The target is the bacterial ABC-type transport auxiliary lipoprotein component domain-containing protein.

Target sequence: MRKMTKVFLCALPVLASGCSFSNPNVVLSDNIRTVKINAFSNKTVLYGLEDKLFQKLNDALMEDGRLVPASANADALLIGDITRYELIPLSFDANGVVEEYKLWIEADLRFTETATGKALCEESSIPIDVRYNPPGSTRPGAIIETEQNAQDRAIDELVSEIVYLLLRNR

Starting minibinder sequence: SLLALLITAAARAFRRFREEQKAKGGSLKVAREIVRVDDDGDVEDYRVDLNLDENSYSFVSPDGRYFVFYVYQDGDRFYLEERQ

Computed backbone of the complex, before any changes:
């Protein structure tokens, strides 16, 4: 089964429209092997998310190996924005104290070929959420976690999604 | 965050309204509550619509988004489910 469902989040309108049985995704060229990663702009009130994302994204691409970070003369450029950070209460104890949050991050990205300026992937409003139980929660079976640890898990998931989006047509 | 404070204050308002309904024999079904949120000196009022028949409340968030939360209870705890 297959298909085109949510795995195809790239912008469509530039794609080779004459070719197609297919969804108009941009196919990553075999000659795109390096990427310059700029730190994402952080449009939220929470400092440091962009540095955490930058470090983890570089590490993830180096570990994967199919697309390698480079500081100059890269085949492609990745830029983006972190656009949302929210904590959404999900449950409360008898005293009205929150026992579970949804931590919600959104980001945009643009991935372009350096030589042509062509958009290889463009995604907006990429959502990542994780749930956690804050210190003091008495919920049975809860695994207690700080907000910072939940942020780390959410950034790890965002990194995984970004890597998938950059490489999904290879 | 301001959204988290608003969700919490609205949930507490819903719980209080439910208890009042039970204490008075249950004729009230809907209410509009003004919820005041004080975020580090920035005080704002939000209108929250409470609906006991549907076990829900709704409001417009600080950034203009419309939220609906269903409320259900298990023992002394209660839970929110956001409608998509």
């Amino acid at each position: 089964m297959r298909k085109m469902t949510k795995v195809f989040l790239c912008a469509l309108p530039v794609l080779a429209s004459g070719c197609s049985f297919s969804n108009p995704n941009v196919v990553l060229s075999d000659n795109i092997r390096t990427v310059k990663i700029n730190a994402f702009s952080n449009k939220t009130v929470l400092y440091g998310l962009e540095d955490k994302l930058f470090q983890k994204l570089n590490d993830a691409l180096m570990e994967d190996g199919r697309l390698v970070p480079a500081s100059a003369n890269a085949d492609a450029l990745l830029i983006g924005d972190i656009t949302r950070y929210e904590l959404i209460p999900l449950s409360f104890d008898a005293n009205g104290v929150v026992e579970e949050y949804k931590l919600w991050i959104e980001a945009d990205l643009r991935f372009t070929e350096t030589a042509t300026g062509k958009a290889l992937c463009e995604e907006s409003s990429i959502p990542i959420d994780v749930r956690y139980n804050p210190p003091g929660s008495t919920r049975p079976g809860a695994i207690i976690e700080t907000e910072q640890n939940a942020q780390d898990r959410a950034i790890d998931e965002l990194v995984s999604e970004i890597v998938y989006l950059l490489l999904r047509n290879r | 965050s301001l959204l988290a404070l608003l969700i919490t204050a609205a949930a507490r308002a819903f719980r209080r309204f439910r208890e009042e309904q039970k204490a008075k024999g249950g004729s009230l079904k809907v209410a509009r509550e003004i919820v005041r949120v004080d975020d580090d000196g920035d005080v704002e009022d939000y209108r929250v619509d409470l609906n006991l028949d549907e076990n829900s409340y709704s409001f417009v968030s600080p950034d203009g988004r419309y939220f609906v939360f269903y409320v259900y209870q298990d023992g002394d705890r209660f839970y929110l489910e956001e409608r998509q």

All structures and effects on binding described here come from computation, not from measurement.

The first design mutates binder isoleucine 7 to alanine and threonine 8 to glutamate, and predicted affinity falls sharply relative to the starting sequence, which remains the reference. In the binder's first helix, Ile7 rests against target Ile88 and Pro89, and Thr8 against target Phe92. The mutant cannot be placed reliably on the target. Shrinking one side chain and charging the other probably suits this nonpolar surface poorly.

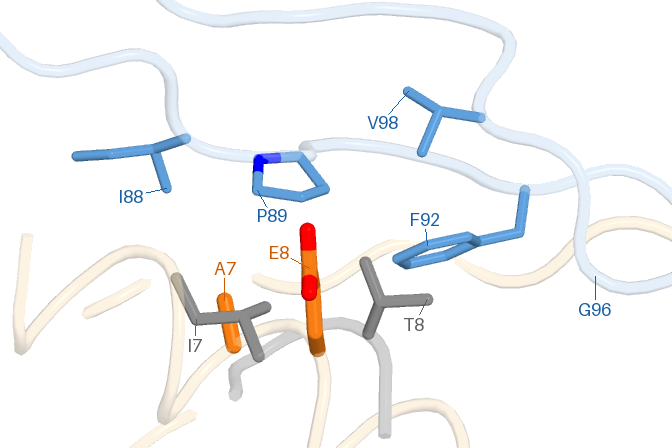
Isoleucine 7 to alanine and threonine 8 to glutamate, with old side chains gray, new ones orange, and target residues, including Ile88, Pro89 and Phe92, blue. These views use one predicted model apiece and draw its polar contacts as dashes; a bond that most other predictions lack is treated as absent in the text.

With arginine 65 changed to glutamine and phenylalanine 67 to arginine, the binder is predicted to bind much more tightly. Arg65 lies near the similarly charged target Arg84, whereas Gln65 has no lasting contact. Arg67, unlike the phenylalanine, engages the target, forming a salt bridge with Glu86, though it too lies near Arg84. Relieved repulsion at 65, the new bridge, or both may account for the gain. This design becomes the reference.

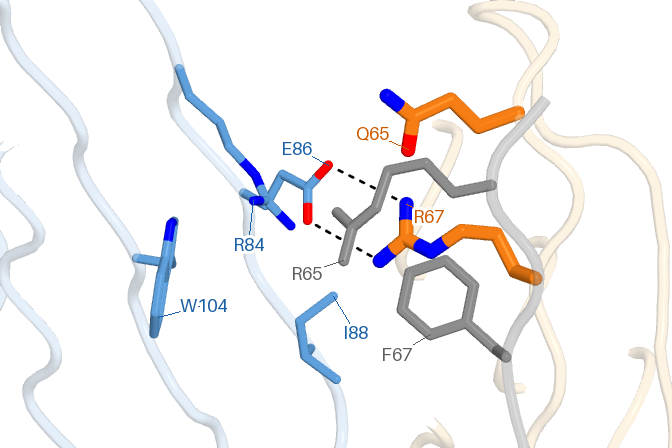
Arginine 65 to glutamine and phenylalanine 67 to arginine, near target Arg84 and Glu86.

Mutating alanine 4 to glutamate decreases predicted affinity. The small helix residue fits against target Leu87 and Pro89. Glutamate keeps the Pro89 contact and hydrogen bonds to target Tyr101, but leaves Leu87. The new bond may not repay the lost packing and the cost of holding a charge near nonpolar groups, so Ala4 stays.

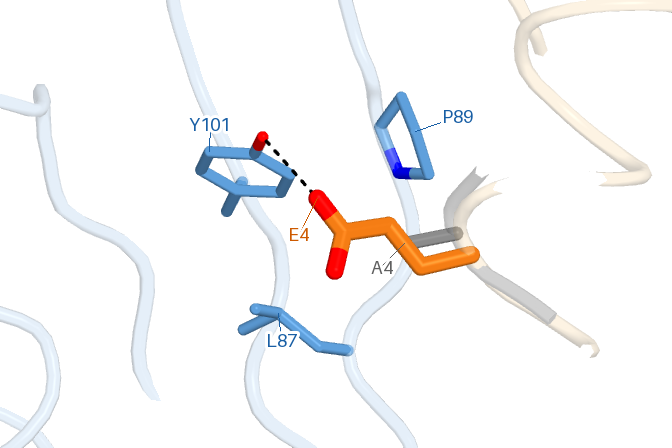
Alanine 4 to glutamate, beside target Leu87, Pro89 and Tyr101.

The next design combines arginine 15 to threonine with arginine 67 to alanine, and is predicted to bind far more weakly. In the reference, Arg15 hydrogen bonds to the backbone of target Ala94, and Arg67 pairs with target Glu86. No dependable bound arrangement emerges for the mutant. Its short, neutral side chains presumably cannot replace those interactions, and both arginines are kept.

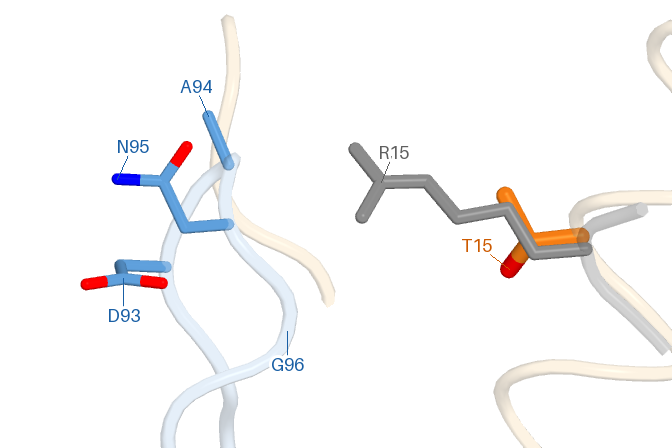
Arginine 15 to threonine, by the target loop from Asp93 to Gly96.

Changing leucine 3 to tyrosine and arginine 77 to tyrosine brings a large fall in predicted affinity. Leu3 sits against target Glu86, while Tyr3 only grazes it and Ile88. Tyr77 touches target Asp93, Glu99 and Arg139, but cannot reproduce the arginine's salt bridge to Glu99. Either the looser helix contact or the lost charge pair could be responsible, and neither mutation is retained.

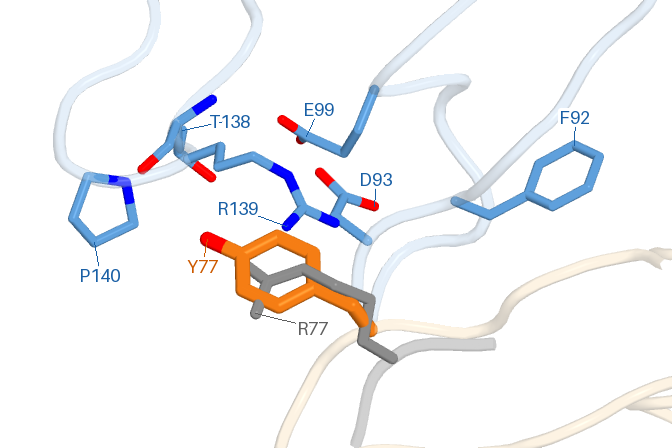
Arginine 77 to tyrosine, among target Asp93, Glu99 and Arg139.

When arginine 77 alone is mutated to leucine, predicted affinity decreases steeply. Leucine can offer packing but no charge to complement target Glu99, and the binder's placement becomes uncertain. This single mutation points to Arg77 as important in its own right, probably for its salt bridge, and the reference keeps it.

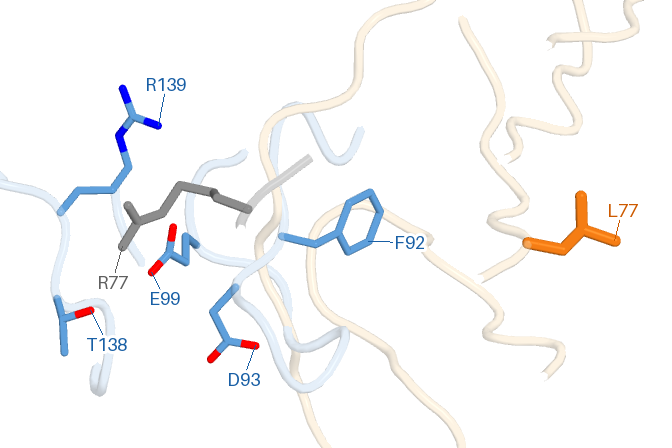
Arginine 77 to leucine, overlaid on the reference pose near target Asp93 and Glu99.

A design carrying arginine 15 to leucine and aspartate 76 to tryptophan is predicted to bind much more weakly. Both original residues meet target Ala94, Arg15 by a hydrogen bond to its backbone and Asp76 by packing from a binder loop. The mutant yields no convincing complex and is set aside. Leucine's side chain cannot donate that bond, and tryptophan may crowd the loop, but these effects cannot be separated.

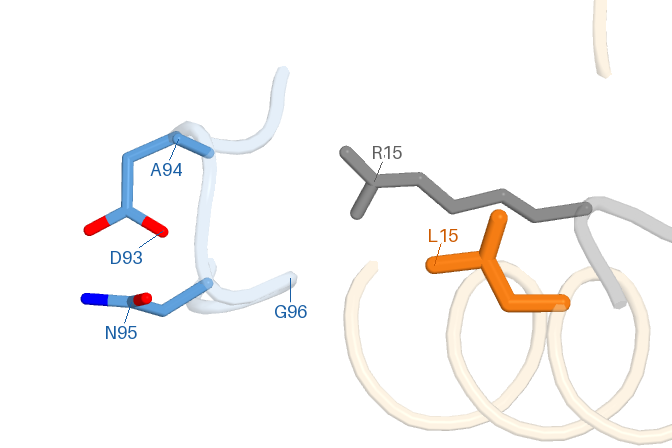
Arginine 15 to leucine, superimposed on the reference pose beside target Ala94 and Asn95.

Arginine 67 to asparagine is next paired with phenylalanine 78 to tryptophan, and predicted affinity falls a long way. In the reference, Arg67 bridges to target Glu86, while Phe78, in the binder's fifth strand, pairs backbone to backbone with target Phe92 and lies against Phe92 and Gly96. The mutant has no well-defined position, perhaps because of the lost charge, the larger ring, or both. The reference stands.

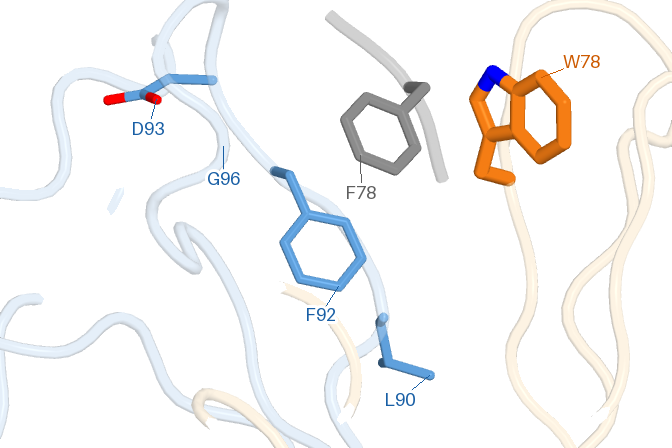
Phenylalanine 78 to tryptophan, laid onto the reference pose near target Leu90, Phe92 and Gly96.

Mutating tyrosine 57 to phenylalanine increases predicted affinity. This removes a hydroxyl group from the binder's third strand, where neither residue makes a persistent contact with the target, so the contacts do not explain the result. Phe57 joins Gln65 and Arg67 in the new reference.

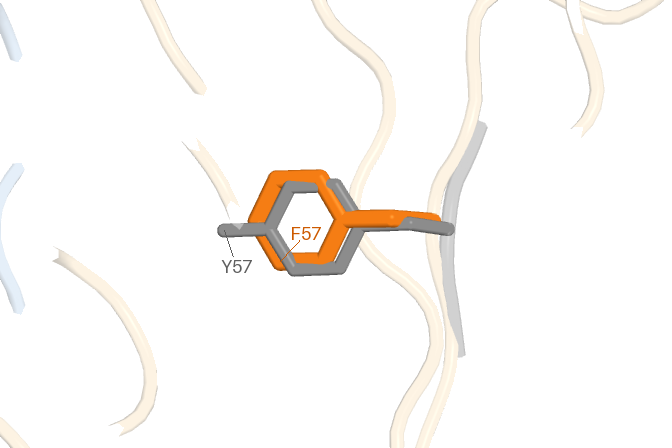
Tyrosine 57 to phenylalanine, with no target residue near enough to show.

With serine 27 changed to glycine, predicted affinity is essentially unchanged. Neither residue engages the target from this binder loop, which may be why glycine's added flexibility matters little. The reference keeps Ser27.

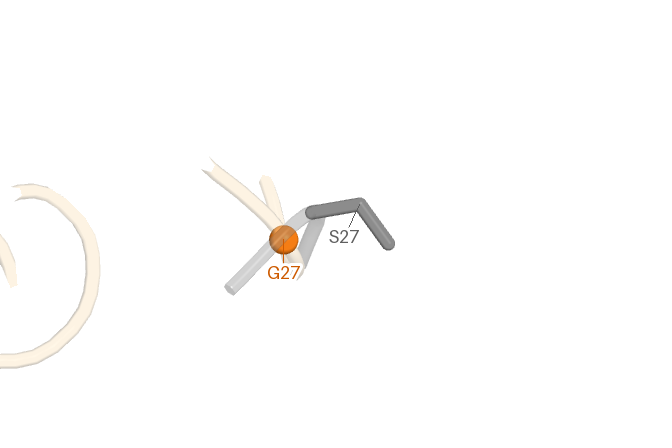
Serine 27 to glycine, with no target residue in range.

Alanine 11 to phenylalanine, together with phenylalanine 78 to tyrosine, leaves predicted affinity about level. Binder residue 11 touches target Phe92 whether small or large. Tyr78 preserves the backbone hydrogen bond to Phe92 but loses the packing against it and target Gly96. The mutations may each be neutral or may offset one another, and neither is adopted.

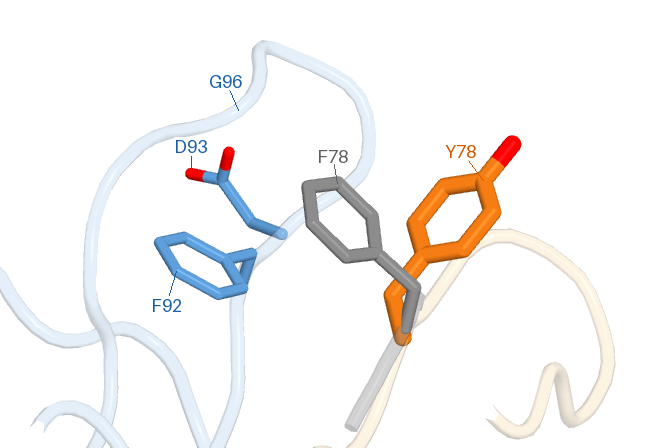
Phenylalanine 78 to tyrosine, beside target Phe92, Asp93 and Gly96.

When leucine 80 is mutated to tryptophan, the binder is predicted to bind far more weakly. Leu80 makes a backbone hydrogen bond with target Leu90 and leans on target Phe92. Tryptophan keeps both, spreads along target Pro89 to Ser91, and hydrogen bonds to the Pro89 backbone. However, binder Ala4, Thr8 and Phe78 lose their contacts with target Leu87, Phe92 and Gly96, respectively. The bulky ring seems to gain its contacts at the expense of the surrounding fit, and Leu80 stays.

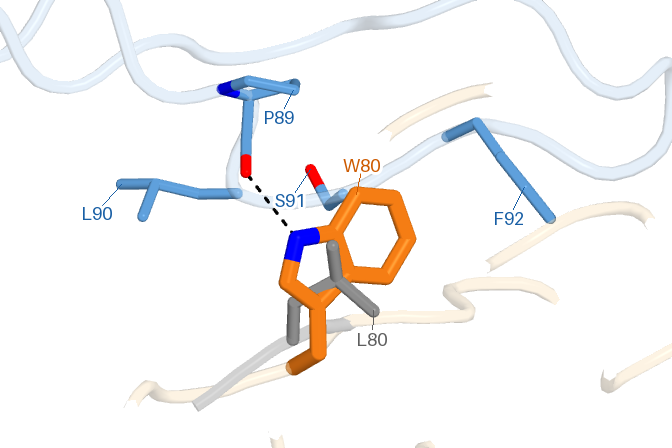
Leucine 80 to tryptophan, along target Pro89, Leu90, Ser91 and Phe92.

Changing phenylalanine 78 to glutamine makes little difference to predicted affinity. Glutamine no longer reaches target Gly96, but maintains both the backbone bond and the packing with target Phe92. An aromatic ring therefore appears dispensable here, although the reference retains it.

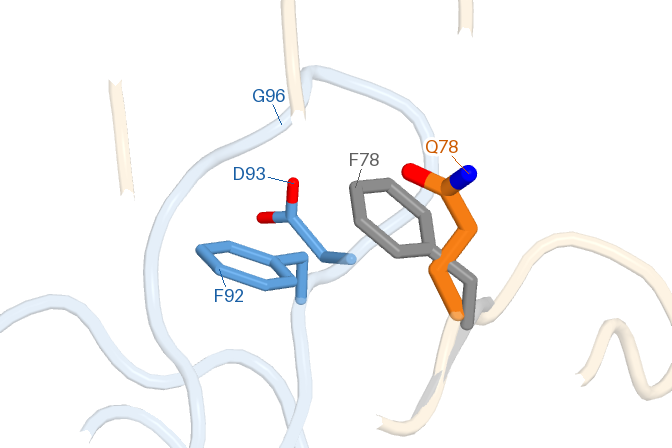
Phenylalanine 78 to glutamine, near target Phe92 and Gly96.

A design with valine 30 mutated to serine and phenylalanine 78 to tyrosine is predicted to bind about as tightly as the reference. Position 30, in the binder's first strand, has no stable target contact either way. Tyr78 still bonds to and touches target Phe92, giving up only Gly96, which again looks like a minor contact. Neither mutation is carried forward.

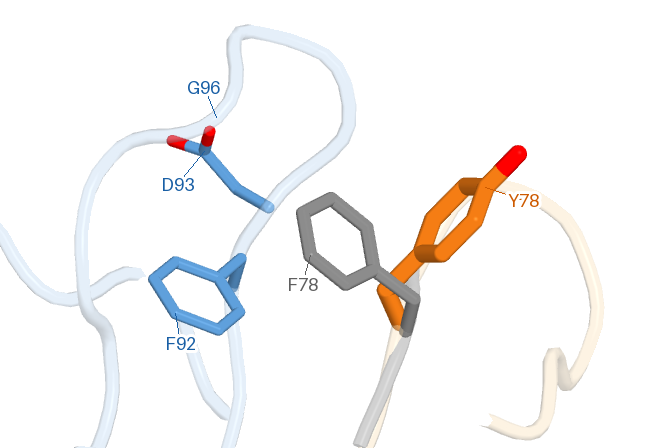
Phenylalanine 78 to tyrosine, shown with target Phe92, Asp93 and Gly96.

Combining arginine 77 to aspartate with leucine 80 to tyrosine greatly decreases predicted affinity. The original residues meet target Glu99 and Phe92, respectively, and the mutant cannot be positioned with confidence. Aspartate would turn an attraction to Glu99 into a repulsion, and tyrosine may be too bulky at 80, as tryptophan appears to be. Both are discarded.

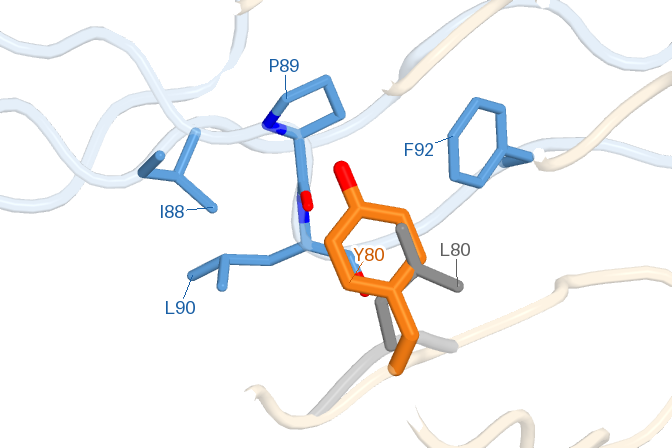
Leucine 80 to tyrosine, overlaid on the reference pose by target Pro89, Leu90 and Phe92.

On mutating alanine 11 to proline, predicted affinity falls markedly. Proline still touches target Phe92, but binder Ala4 parts from target Leu87, and binder Ile7 from target Ile88, which now meets binder Phe69. Proline lacks the amide hydrogen needed for helical hydrogen bonding, so it probably distorts the helix. This would explain why phenylalanine can be accommodated here while proline cannot. Ala11 is kept.

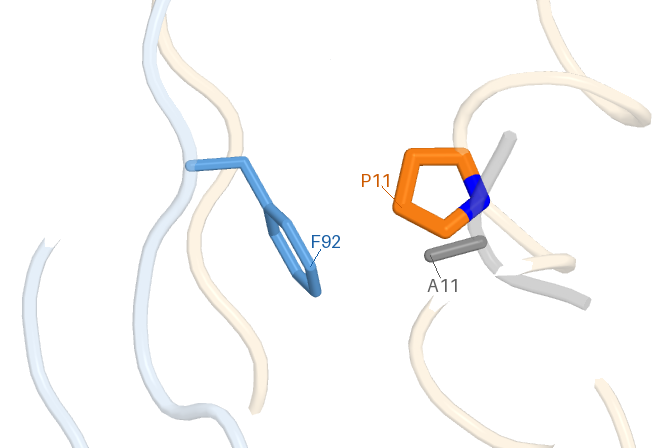
Alanine 11 to proline, next to target Phe92.

The best design overall carries tyrosine 57 to phenylalanine, arginine 65 to glutamine and phenylalanine 67 to arginine. It is predicted to bind much more tightly than the starting sequence, through a confidently modelled interface.

Its sequence: SLLALLITAAARAFRRFREEQKAKGGSLKVAREIVRVDDDGDVEDYRVDLNLDENSFSFVSPDGQYRVFYVYQDGDRFYLEERQ

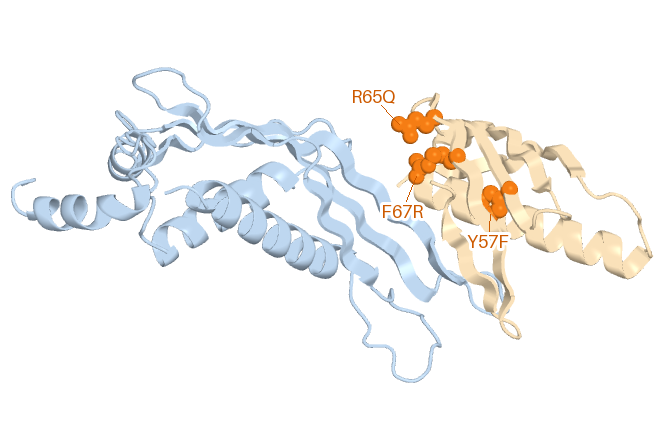
The whole complex, with the target pale blue, the binder pale orange, and side chains that differ from the start as orange spheres.

For this target, the predictions favor a binder that pairs a strand with target Leu90 and Phe92, through the backbone of binder positions 78 and 80, and lays a helix over target Leu87, Ile88, Pro89 and Phe92. Small or medium uncharged side chains suit that helix face: Leu3, Ala4, Ile7, Thr8 and Ala11. Leucine suits position 80, while position 78 accepts phenylalanine, tyrosine or glutamine.

Around this core, the predictions favor binder arginines at 77, opposite target Glu99, at 67, opposite target Glu86, and at 15, reaching the backbone of target Ala94, although only Arg77 is tested alone. Neutral glutamine at 65 accompanies Arg67, and phenylalanine is preferred at 57 without any evident target contact. The changes to avoid are losing those arginines, placing glutamate on the helix's packing face, putting proline within the helix, and setting a large aromatic ring at position 80, even one that adds contacts.